# Worked Problems in Binder Design: A Nanobody Against Protease Inhibitor Inh

Target, protease inhibitor Inh from Rhodobacterales: MMRCLVACLICAATPLWAEEPLDGAAFEARVTGKTLTFQVQGQSYGAEQYLPGRRVIWAFDGGPCHAGHWFEPDPGRICFRYDHDPGDLQCWAFFDDGGQLRARFEGALPQDDLIEARRSPVPLACPGPDVGV

Starting nanobody, numbered sequentially along the chain: QVQLVESGGGLVQAGDSLRLSCAASGLTSSLFTTGWFRQAPGREREFVASIKGDGTTKYGTDSVKGRFAISRDNAKNTMYLQMNSLKPEDTAVYYCAAKFVGSGSNDWQYWGQGTQVTVSS

Here is the predicted structure of the unmutated complex.
Amino acid sequence: MMRCLVACLICAATPLWAEEPLDGAAFEARVTGKTLTFQVQGQSYGAEQYLPGRRVIWAFDGGPCHAGHWFEPDPGRICFRYDHDPGDLQCWAFFDDGGQLRARFEGALPQDDLIEARRSPVPLACPGPDVGV
Amino acid sequence: QVQLVESGGGLVQAGDSLRLSCAASGLTSSLFTTGWFRQAPGREREFVASIKGDGTTKYGTDSVKGRFAISRDNAKNTMYLQMNSLKPEDTAVYYCAAKFVGSGSNDWQYWGQGTQVTVSS
């Protein structure tokens, strides 16, 4: 009977973390209501606040905030469009690496992945009000 | 920390070609957009061209698009602006700039000090 196969598939998820990106539903469940900071090769990159309705607010450290949204045009392809630059679509794959998000820019090599450094329910602190926050 | 250094500026005649270089350090090549801006005396700084890490390009005006070509060499961490059929109107200080993916069109985070291009008629 197929019951042992289902249990084995659930138990065998641990070593597959780097090869299968999160789909949009899994990504949404993971990030919504949180602010995440990201690093690349140990260097601070930026922070993104994830709001209900797939809305986002992005900032580099000490930089202005930019509002936008994300969507999933294809399974596992998470794309961001920011209100101040709507013609510049940015697409990523997100991987769950032992409870930590890893983001790969479309077409980039793994060594350039963004790594989640911090996760917080506290809204992003925005020094300039480009978006009124 | 991130540094951008321009080279290749100079004095040329109208109709000549010139290649600008921008050497970058402290940036990962696949995560940022690099570009060229120019500023003529008494004018606002003008976007010339940009290139993403995946090779996608943008150009500021139709007159630039037909004459200028932006490229990058990720292995050397260097960006180039090939300028052909130069006109006196192209005379300006040319600035290399960079921004990470996720930045807005006007949120260029890193700037070089500029290189002078002078086109005499």
């Amino acid at each position: 009977m197929m019951r042992c196969l289902v249990a084995c598939l659930i138990c065998a998820a641990t070593p597959l973390w780097a090869e299968e990106p999160l789909d949009g539903a899994a990504f949404e469940a993971r990030v919504t209501g949180k602010t995440l900071t990201f690093q690349v090769q140990g260097q601070s990159y930026g922070a993104e606040q994830y709001l209900p309705g797939r809305r986002v607010i992005w900032a580099f450290d000490g930089g202005p905030c930019h509002a936008g949204h994300w969507f999933e045009p294809d399974p596992g392809r998470i794309c961001f469009r920011y209100d101040h630059d709507p013609g510049d679509l940015q697409c990523w794959a997100f991987f769950d690496d032992g409870g930590q998000l890893r983001a790969r820019f479309e077409g980039a090599l793994p060594q350039d992945d963004l790594i989640e450094a911090r996760r917080s329910p506290v809204p992003l602190a925005c020094p300039g009000p480009d978006v009124g926050v | 920390q991130v540094q951008l250094v321009e080279s290749g500026g100079g004095l040329v005649q109208a109709g000549d070609s010139l290649r600008l270089s921008c050497a970058a350090s402290g940036l990962t090549s696949s995560l940022f957009t690099t570009g060229w801006f120019r500023q003529a005396p008494g004018r606002e700084r003008e976007f010339v061209a940009s290139i993403k890490g995946d090779g996608t390009t943008k150009y500021g005006t139709d007159s630039v698009k037909g004459r200028f070509a932006i490229s990058r060499d990720n292995a050397k961490n260097t960006m180039y602006l090939q300028m052909n059929s130069l006109k006196p109107e192209d005379t300006a200080v040319y600035y290399c700039a960079a921004k990470f993916v996720g930045s807005g069109s006007n949120d260029w985070q890193y700037w070089g000090q500029g290189t002078q291009v002078t086109v005499s008629s």

Every structure and binding outcome below is computed, not measured, and any of them could be mistaken.

## Step 1: G102I

Problem: Gly102 sits in CDR3, the nanobody's third binding loop, where its backbone hydrogen-bonds to the target's Gln90. The incumbent is the starting design. Is the mutation G102I bad news for binding?

Solution: Yes, predicted binding suffers, and the incumbent stays. The model cannot place Ile102 reliably, so no new contacts can be read. Glycine has no side chain, and the likely problem is that isoleucine's bulk has no room here.

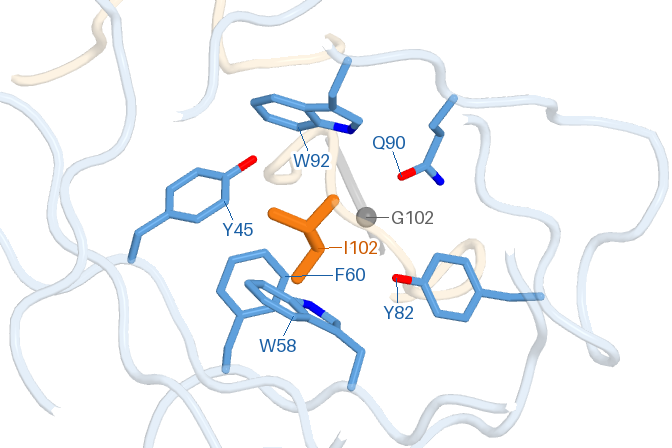
G102I laid onto the earlier design's pose, with the old side chain in gray, the new one in orange and the target's Tyr45, Trp58, Phe60, Tyr82, Gln90 and Trp92 in blue. In every panel, a dashed line is a polar contact in that particular model; some don't hold up in repeat predictions, and the text doesn't count them.

## Step 2: V101I

Problem: Val101, also in CDR3, makes a backbone hydrogen bond to the target's Tyr45 and packs against its Gln90, Trp92 and Phe105. We need a binder at least as good as the incumbent. Does V101I clear that bar?

Solution: Yes, it is predicted to match the incumbent, though not to pass it, so the incumbent stays. Ile101 keeps the bond to Tyr45 and the packing on Gln90 and Phe105, but loses Trp92. Valine and isoleucine are both greasy and similar in shape, which probably explains the small effect.

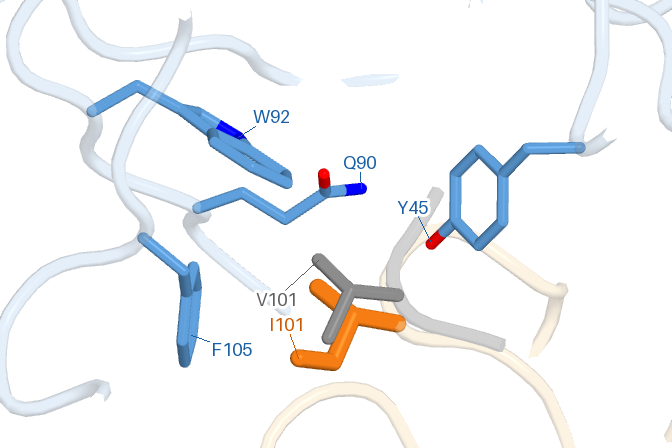
V101I beside the target's Tyr45, Gln90, Trp92 and Phe105.

## Step 3: G102F

Problem: Return to Gly102 and its backbone hydrogen bond to the target's Gln90. With respect to the target, does G102F bind more tightly than the incumbent?

Solution: No, binding is predicted to be weaker, and the incumbent stays. The position of Phe102 is too uncertain to interpret. As with isoleucine, size is the likely obstacle: a large aromatic ring replaces a residue with no side chain.

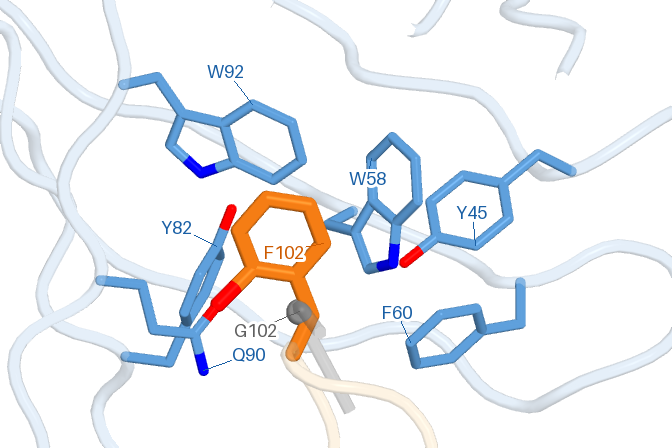
G102F beside the target's Tyr45, Trp58, Phe60, Tyr82, Gln90 and Trp92.

## Step 4: V101P

Problem: Val101 still holds the target's Tyr45 through its backbone and packs on Gln90, Trp92 and Phe105. Suppose we are tempted to drop V101P from the panel. Would that mean missing a better binder?

Solution: Yes, keep it; it is predicted to bind better, and it becomes the incumbent. Pro101 retains the backbone bond to Tyr45 and the packing on Trp92 and Phe105, while giving up Gln90. Elsewhere, the nanobody's Ser30 gains a hydrogen bond to the backbone of the target's Leu109. Proline is compact, nonpolar and rigid, so it may steady the loop without crowding it.

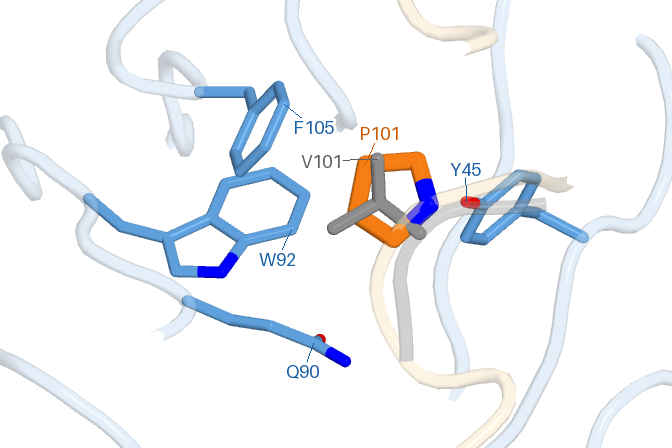
V101P beside the target's Tyr45, Gln90, Trp92 and Phe105.

## Step 5: F32R

Problem: Phe32 lies in CDR1, the first binding loop, and has no steady contact with the target. Does F32R lose or gain affinity relative to the incumbent?

Solution: It is predicted to gain affinity, and it is carried forward as the new incumbent. Arg32 has no steady target contact either; the one gain listed is a hydrogen bond from the nanobody's Asp107 to the target's His84. The contacts do not really explain the improvement. A general attraction between arginine's positive charge and the target's nearby acidic residues is possible, but unproven.

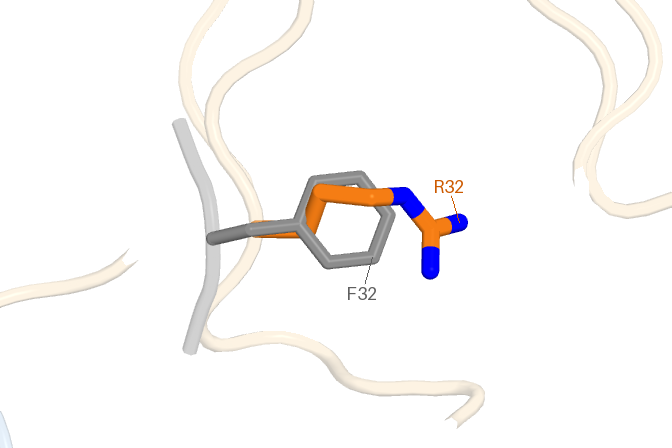
F32R, with no target residue close enough to be drawn.

## Step 6: S105E

Problem: Ser105, in CDR3, hydrogen-bonds to the target's Asp85 through both its backbone and its side chain. Is S105E predicted to be the better binder here?

Solution: No, it is predicted to be worse, and the incumbent stays. Glu105 loses both bonds and places a negative charge close to Asp85, which is also negative. Pro101 loses its bond to the target's Tyr45 and its packing on Trp92, while Thr28 and Leu31 pick up new packing that does not make up the difference. Repulsion between like charges is the likely cause.

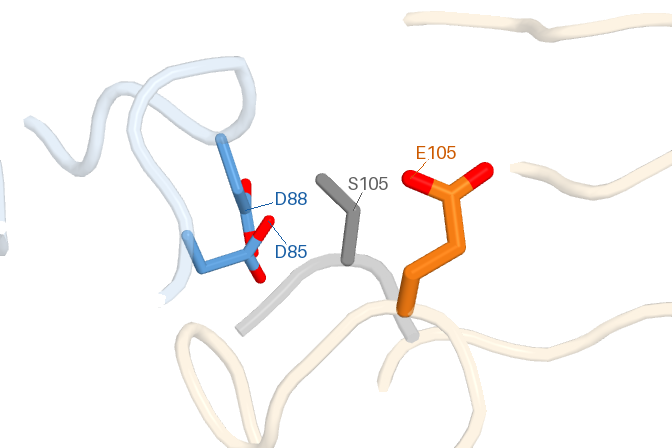
S105E beside the target's Asp85 and Asp88.

## Step 7: S105D

Problem: Aspartate is shorter than glutamate but carries the same charge. Ser105 again starts with its two kinds of hydrogen bond to the target's Asp85. Is S105D bad news for binding?

Solution: Yes, predicted binding suffers, and the incumbent stays. Asp105 also loses the bonds and sits near Asp85 with a matching charge. Pro101 again lets go of the target's Tyr45 and Trp92, even though the nanobody's Lys52 now forms a salt bridge with Asp88. Shortening the side chain does not remove the probable repulsion.

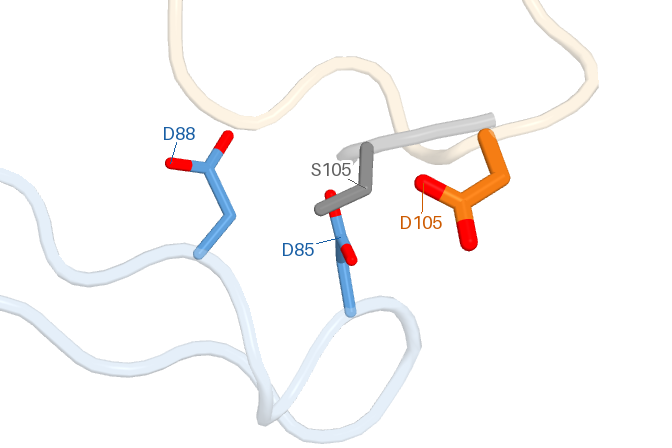
S105D beside the target's Asp85 and Asp88.

## Step 8: G102R

Problem: In the incumbent, Gly102 makes backbone hydrogen bonds to the target's Trp58 and Gln90. We need a binder at least as good. Does G102R clear the bar?

Solution: No, it is predicted to fall short, and the incumbent stays. This is surprising, because Arg102 keeps both backbone bonds, adds a salt bridge to the target's Glu48 and a hydrogen bond to Tyr82, and packs on several aromatic residues. The only listed loss is Asp107's bond to His84. The contacts do not explain the result, though the cost of fitting a long side chain here may outweigh the gains.

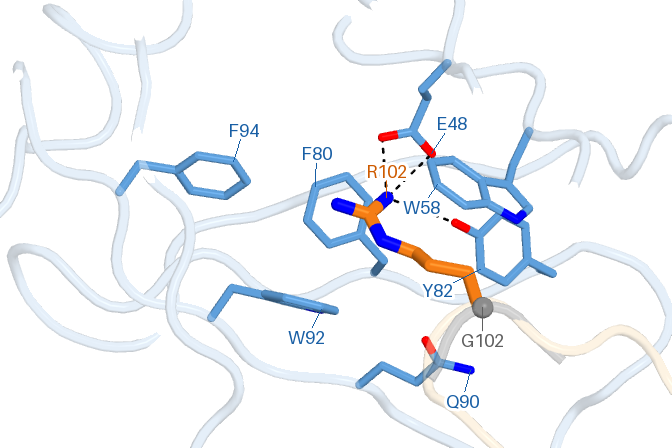
G102R beside the target's Glu48, Trp58, Phe80, Tyr82, Gln90, Trp92 and Phe94.

## Step 9: L31I

Problem: Leu31, in CDR1, packs on the target's Phe105 and Asp112. Does L31I bind more tightly than the incumbent?

Solution: No, binding is predicted to be weaker, and the incumbent stays. Ile31 still packs on Phe105 but no longer reaches Asp112. The two residues match in size and greasiness, so the difference in branching, and hence in shape, is the likely reason.

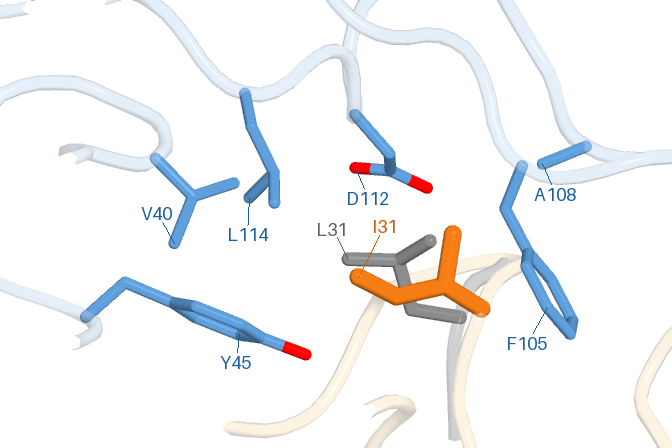
L31I beside the target's Val40, Tyr45, Phe105, Ala108, Asp112 and Leu114.

## Step 10: P101F

Problem: Pro101 bonds to the target's Tyr45 through its backbone and packs on Trp92 and Phe105. Its surroundings are rich in aromatic residues, so phenylalanine might look at home. If we drop P101F from the panel, do we miss a better binder?

Solution: No, drop it; predicted binding falls sharply, and the incumbent stays. The model gives no trustworthy placement for Phe101. The ring is probably too large for a spot that accepts valine, isoleucine and proline.

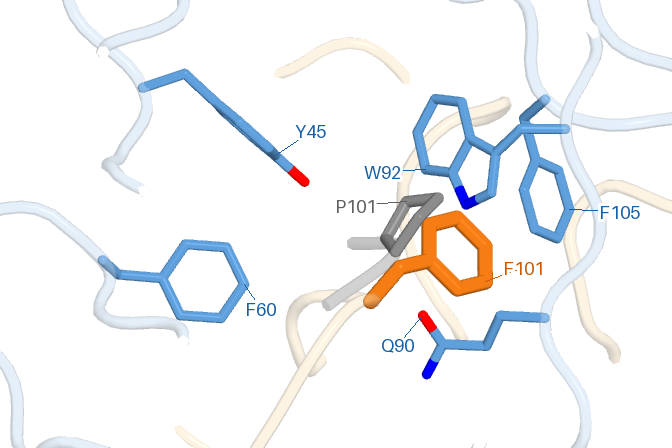
P101F beside the target's Tyr45, Phe60, Gln90, Trp92 and Phe105.

## Step 11: S29K

Problem: Ser29, in CDR1, only grazes the target's Asp112. Does S29K lose or gain affinity relative to the incumbent?

Solution: It is predicted to lose a great deal, and the incumbent stays. Lys29 packs on the target's Val40 and Tyr45, and Arg32 gains a salt bridge with Asp88. In exchange, Ser30 loses its contacts with Leu109, and Leu31 loses Phe105. The long, charged lysine may be displacing its neighbors in the loop.

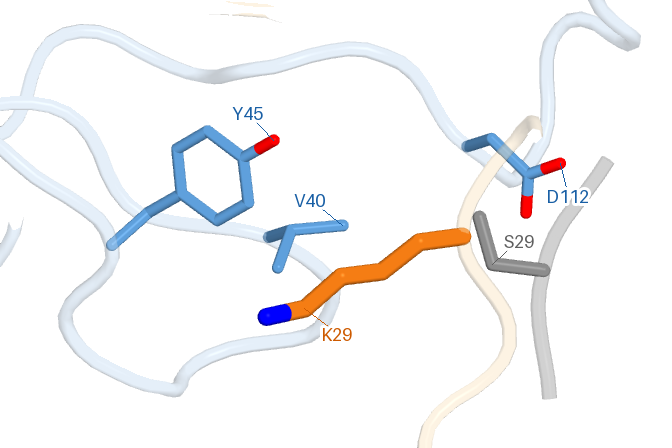
S29K beside the target's Val40, Tyr45 and Asp112.

## Step 12: L27G

Problem: Leu27, at the start of CDR1, makes only slight contact with the target's Val40. Is L27G predicted to be the better binder?

Solution: No, it is predicted to be comparable, and the incumbent stays. Gly27 has no steady target contact, while the neighboring Thr28 now packs on Val40. Leu27 was contributing little, so there was probably little to lose.

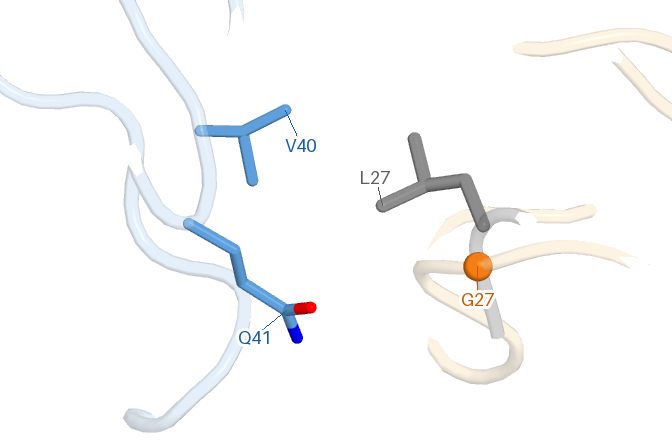
L27G beside the target's Val40 and Gln41.

## Step 13: S103T

Problem: Ser103, in CDR3, packs on the target's Phe60 and makes a backbone hydrogen bond to Gln90. Threonine keeps the hydroxyl and adds a methyl group. Is S103T bad news for binding?

Solution: Yes, predicted binding suffers, and the incumbent stays. Thr103 still packs on Phe60, but the backbone bond to Gln90 is gone; Thr28's new packing on Val40 does not compensate. The added bulk may be enough to disturb the backbone.

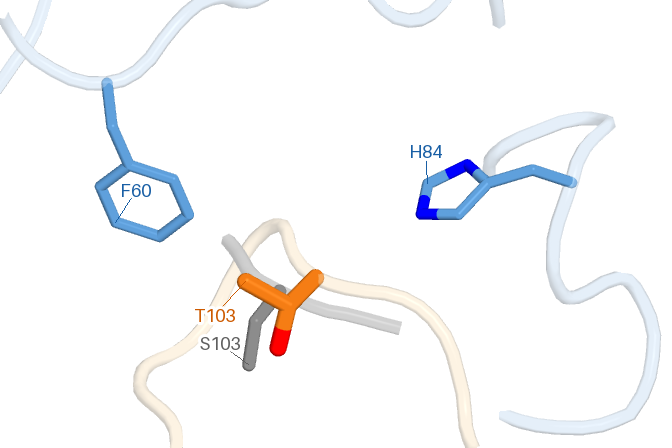
S103T beside the target's Phe60 and His84.

## Step 14: P101R

Problem: Pro101 keeps its backbone bond to the target's Tyr45 and its packing on Trp92 and Phe105. Is P101R at least as good as the incumbent?

Solution: No, it is predicted to fall far short, and the incumbent stays. Arg101 has no dependable modelled position. A long, charged side chain is probably a poor match for a compact, largely greasy site.

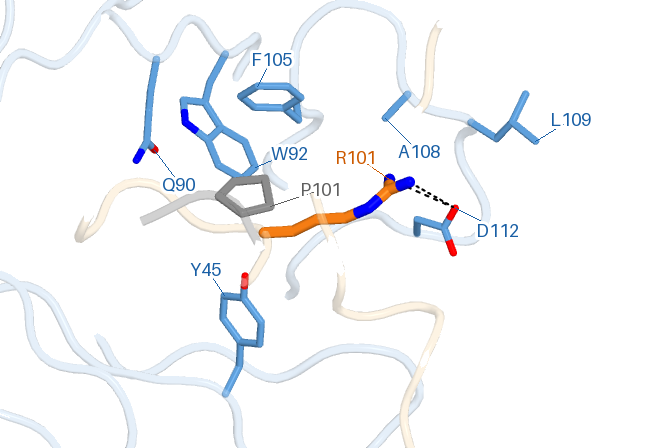
P101R beside the target's Tyr45, Gln90, Trp92, Phe105, Ala108, Leu109 and Asp112.

## Step 15: G104M

Problem: Gly104, in CDR3, lightly brushes the target's His84, Asp85 and Asp88. Does G104M bind more tightly than the incumbent?

Solution: Yes, it is predicted to bind more tightly, and it becomes the incumbent. Met104 packs on the target's His66, Tyr82 and Asp85, although Asp107 loses its bond to His84. Methionine's long, nonpolar side chain likely covers surface that glycine leaves bare.

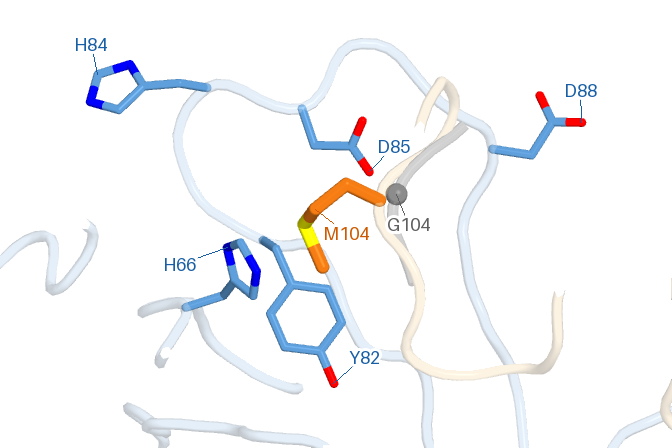
G104M beside the target's His66, Tyr82, His84, Asp85 and Asp88.

## Step 16: S105E

Problem: The incumbent now carries Met104 next door, so S105E can be asked again. Ser105 still bonds to the target's Asp85 through backbone and side chain. If we drop the mutation, do we miss a better binder?

Solution: No, drop it; predicted binding is far worse, and the incumbent stays. This time Glu105 has no reliable placement at all. Repulsion from Asp85 remains the likely reason.

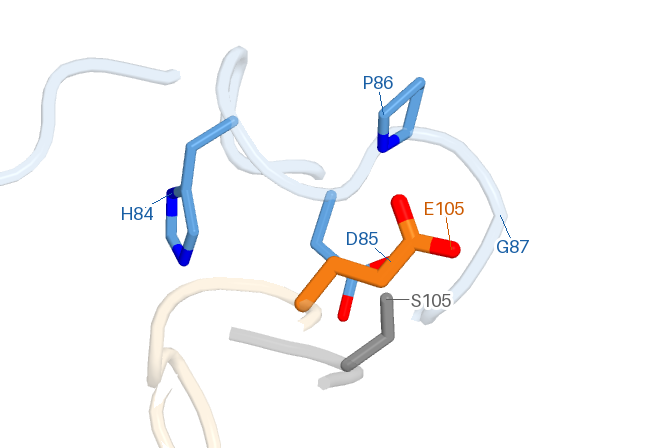
S105E beside the target's His84, Asp85, Pro86 and Gly87.

## Step 17: G53S

Problem: Gly53 lies in CDR2, the second binding loop, without a steady target contact. Does G53S lose or gain affinity relative to the incumbent?

Solution: It is predicted to lose a great deal, and the incumbent stays. Ser53 cannot be placed with confidence, so the contacts do not explain the drop. Perhaps even a small side chain is unwelcome here.

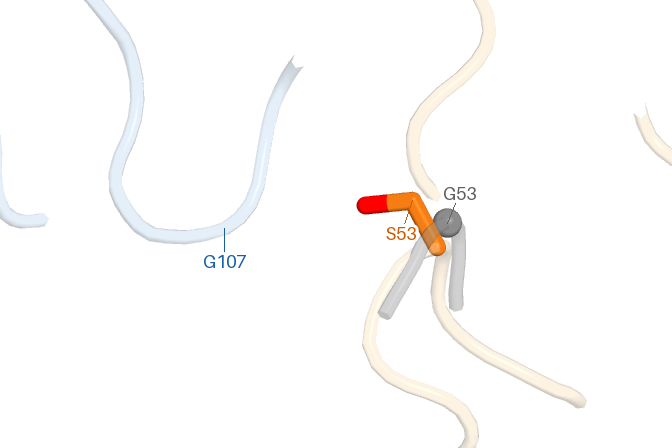
G53S laid onto the earlier design's pose, beside the target's Gly107.

## Step 18: L27H

Problem: In the incumbent, Leu27 packs on the target's Gln41. Is L27H predicted to be the better binder?

Solution: No, it is predicted to be far worse, and the incumbent stays. His27 packs on the target's Val40, Gln41 and Asp112, and Ser29 gains bonds to Leu109 and Asp112. Ser30, however, loses its contacts with Ala108 and Leu109. The swap of a greasy side chain for a polar ring may rearrange CDR1 unfavorably, but the contacts alone do not account for so large a drop.

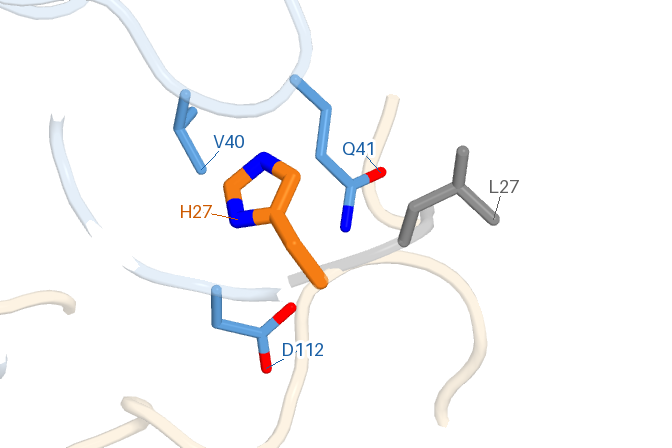
L27H beside the target's Val40, Gln41 and Asp112.

## The Final Design

The overall best is the incumbent from step 15, which carries V101P, F32R and G104M and is predicted to bind far better than the starting design.

Final nanobody: QVQLVESGGGLVQAGDSLRLSCAASGLTSSLRTTGWFRQAPGREREFVASIKGDGTTKYGTDSVKGRFAISRDNAKNTMYLQMNSLKPEDTAVYYCAAKFPGSMSNDWQYWGQGTQVTVSS

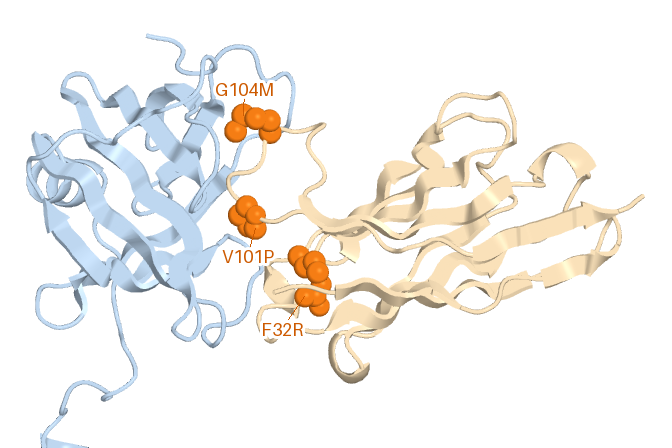
The whole final complex, with the target in pale blue, the nanobody in pale orange and the side chains that differ from the start as orange spheres.

## What This Target Wants from a Binder

The predictions favor a CDR3 that fits closely. Position 101 wants something compact and nonpolar: proline does best, valine and isoleucine are similar to each other, and phenylalanine and arginine fail badly. Position 102 wants glycine, since isoleucine, phenylalanine and arginine all lose. Position 103 prefers serine to threonine. Position 104 gains from methionine, the only replacement tried there. Position 105 wants serine, which bonds to the target's Asp85; avoid negative charge beside that residue.

In CDR1, leucine at 31 is preferred to isoleucine, and Ser30 supplies hydrogen bonds to the target's Leu109 and Asp112. Lysine at 29 and histidine at 27 are best avoided, although glycine at 27 is tolerated in an earlier incumbent. Arginine at 32 helps for reasons the contacts leave open.

In CDR2, keep Gly53. Lys52 forms a salt bridge with the target's Asp88, and in CDR3 Phe100 packs on Tyr45 and Phe60; both look useful, but neither is tested by mutation. The broader lesson is that added contacts do not guarantee a better prediction: G102R gains many and still loses.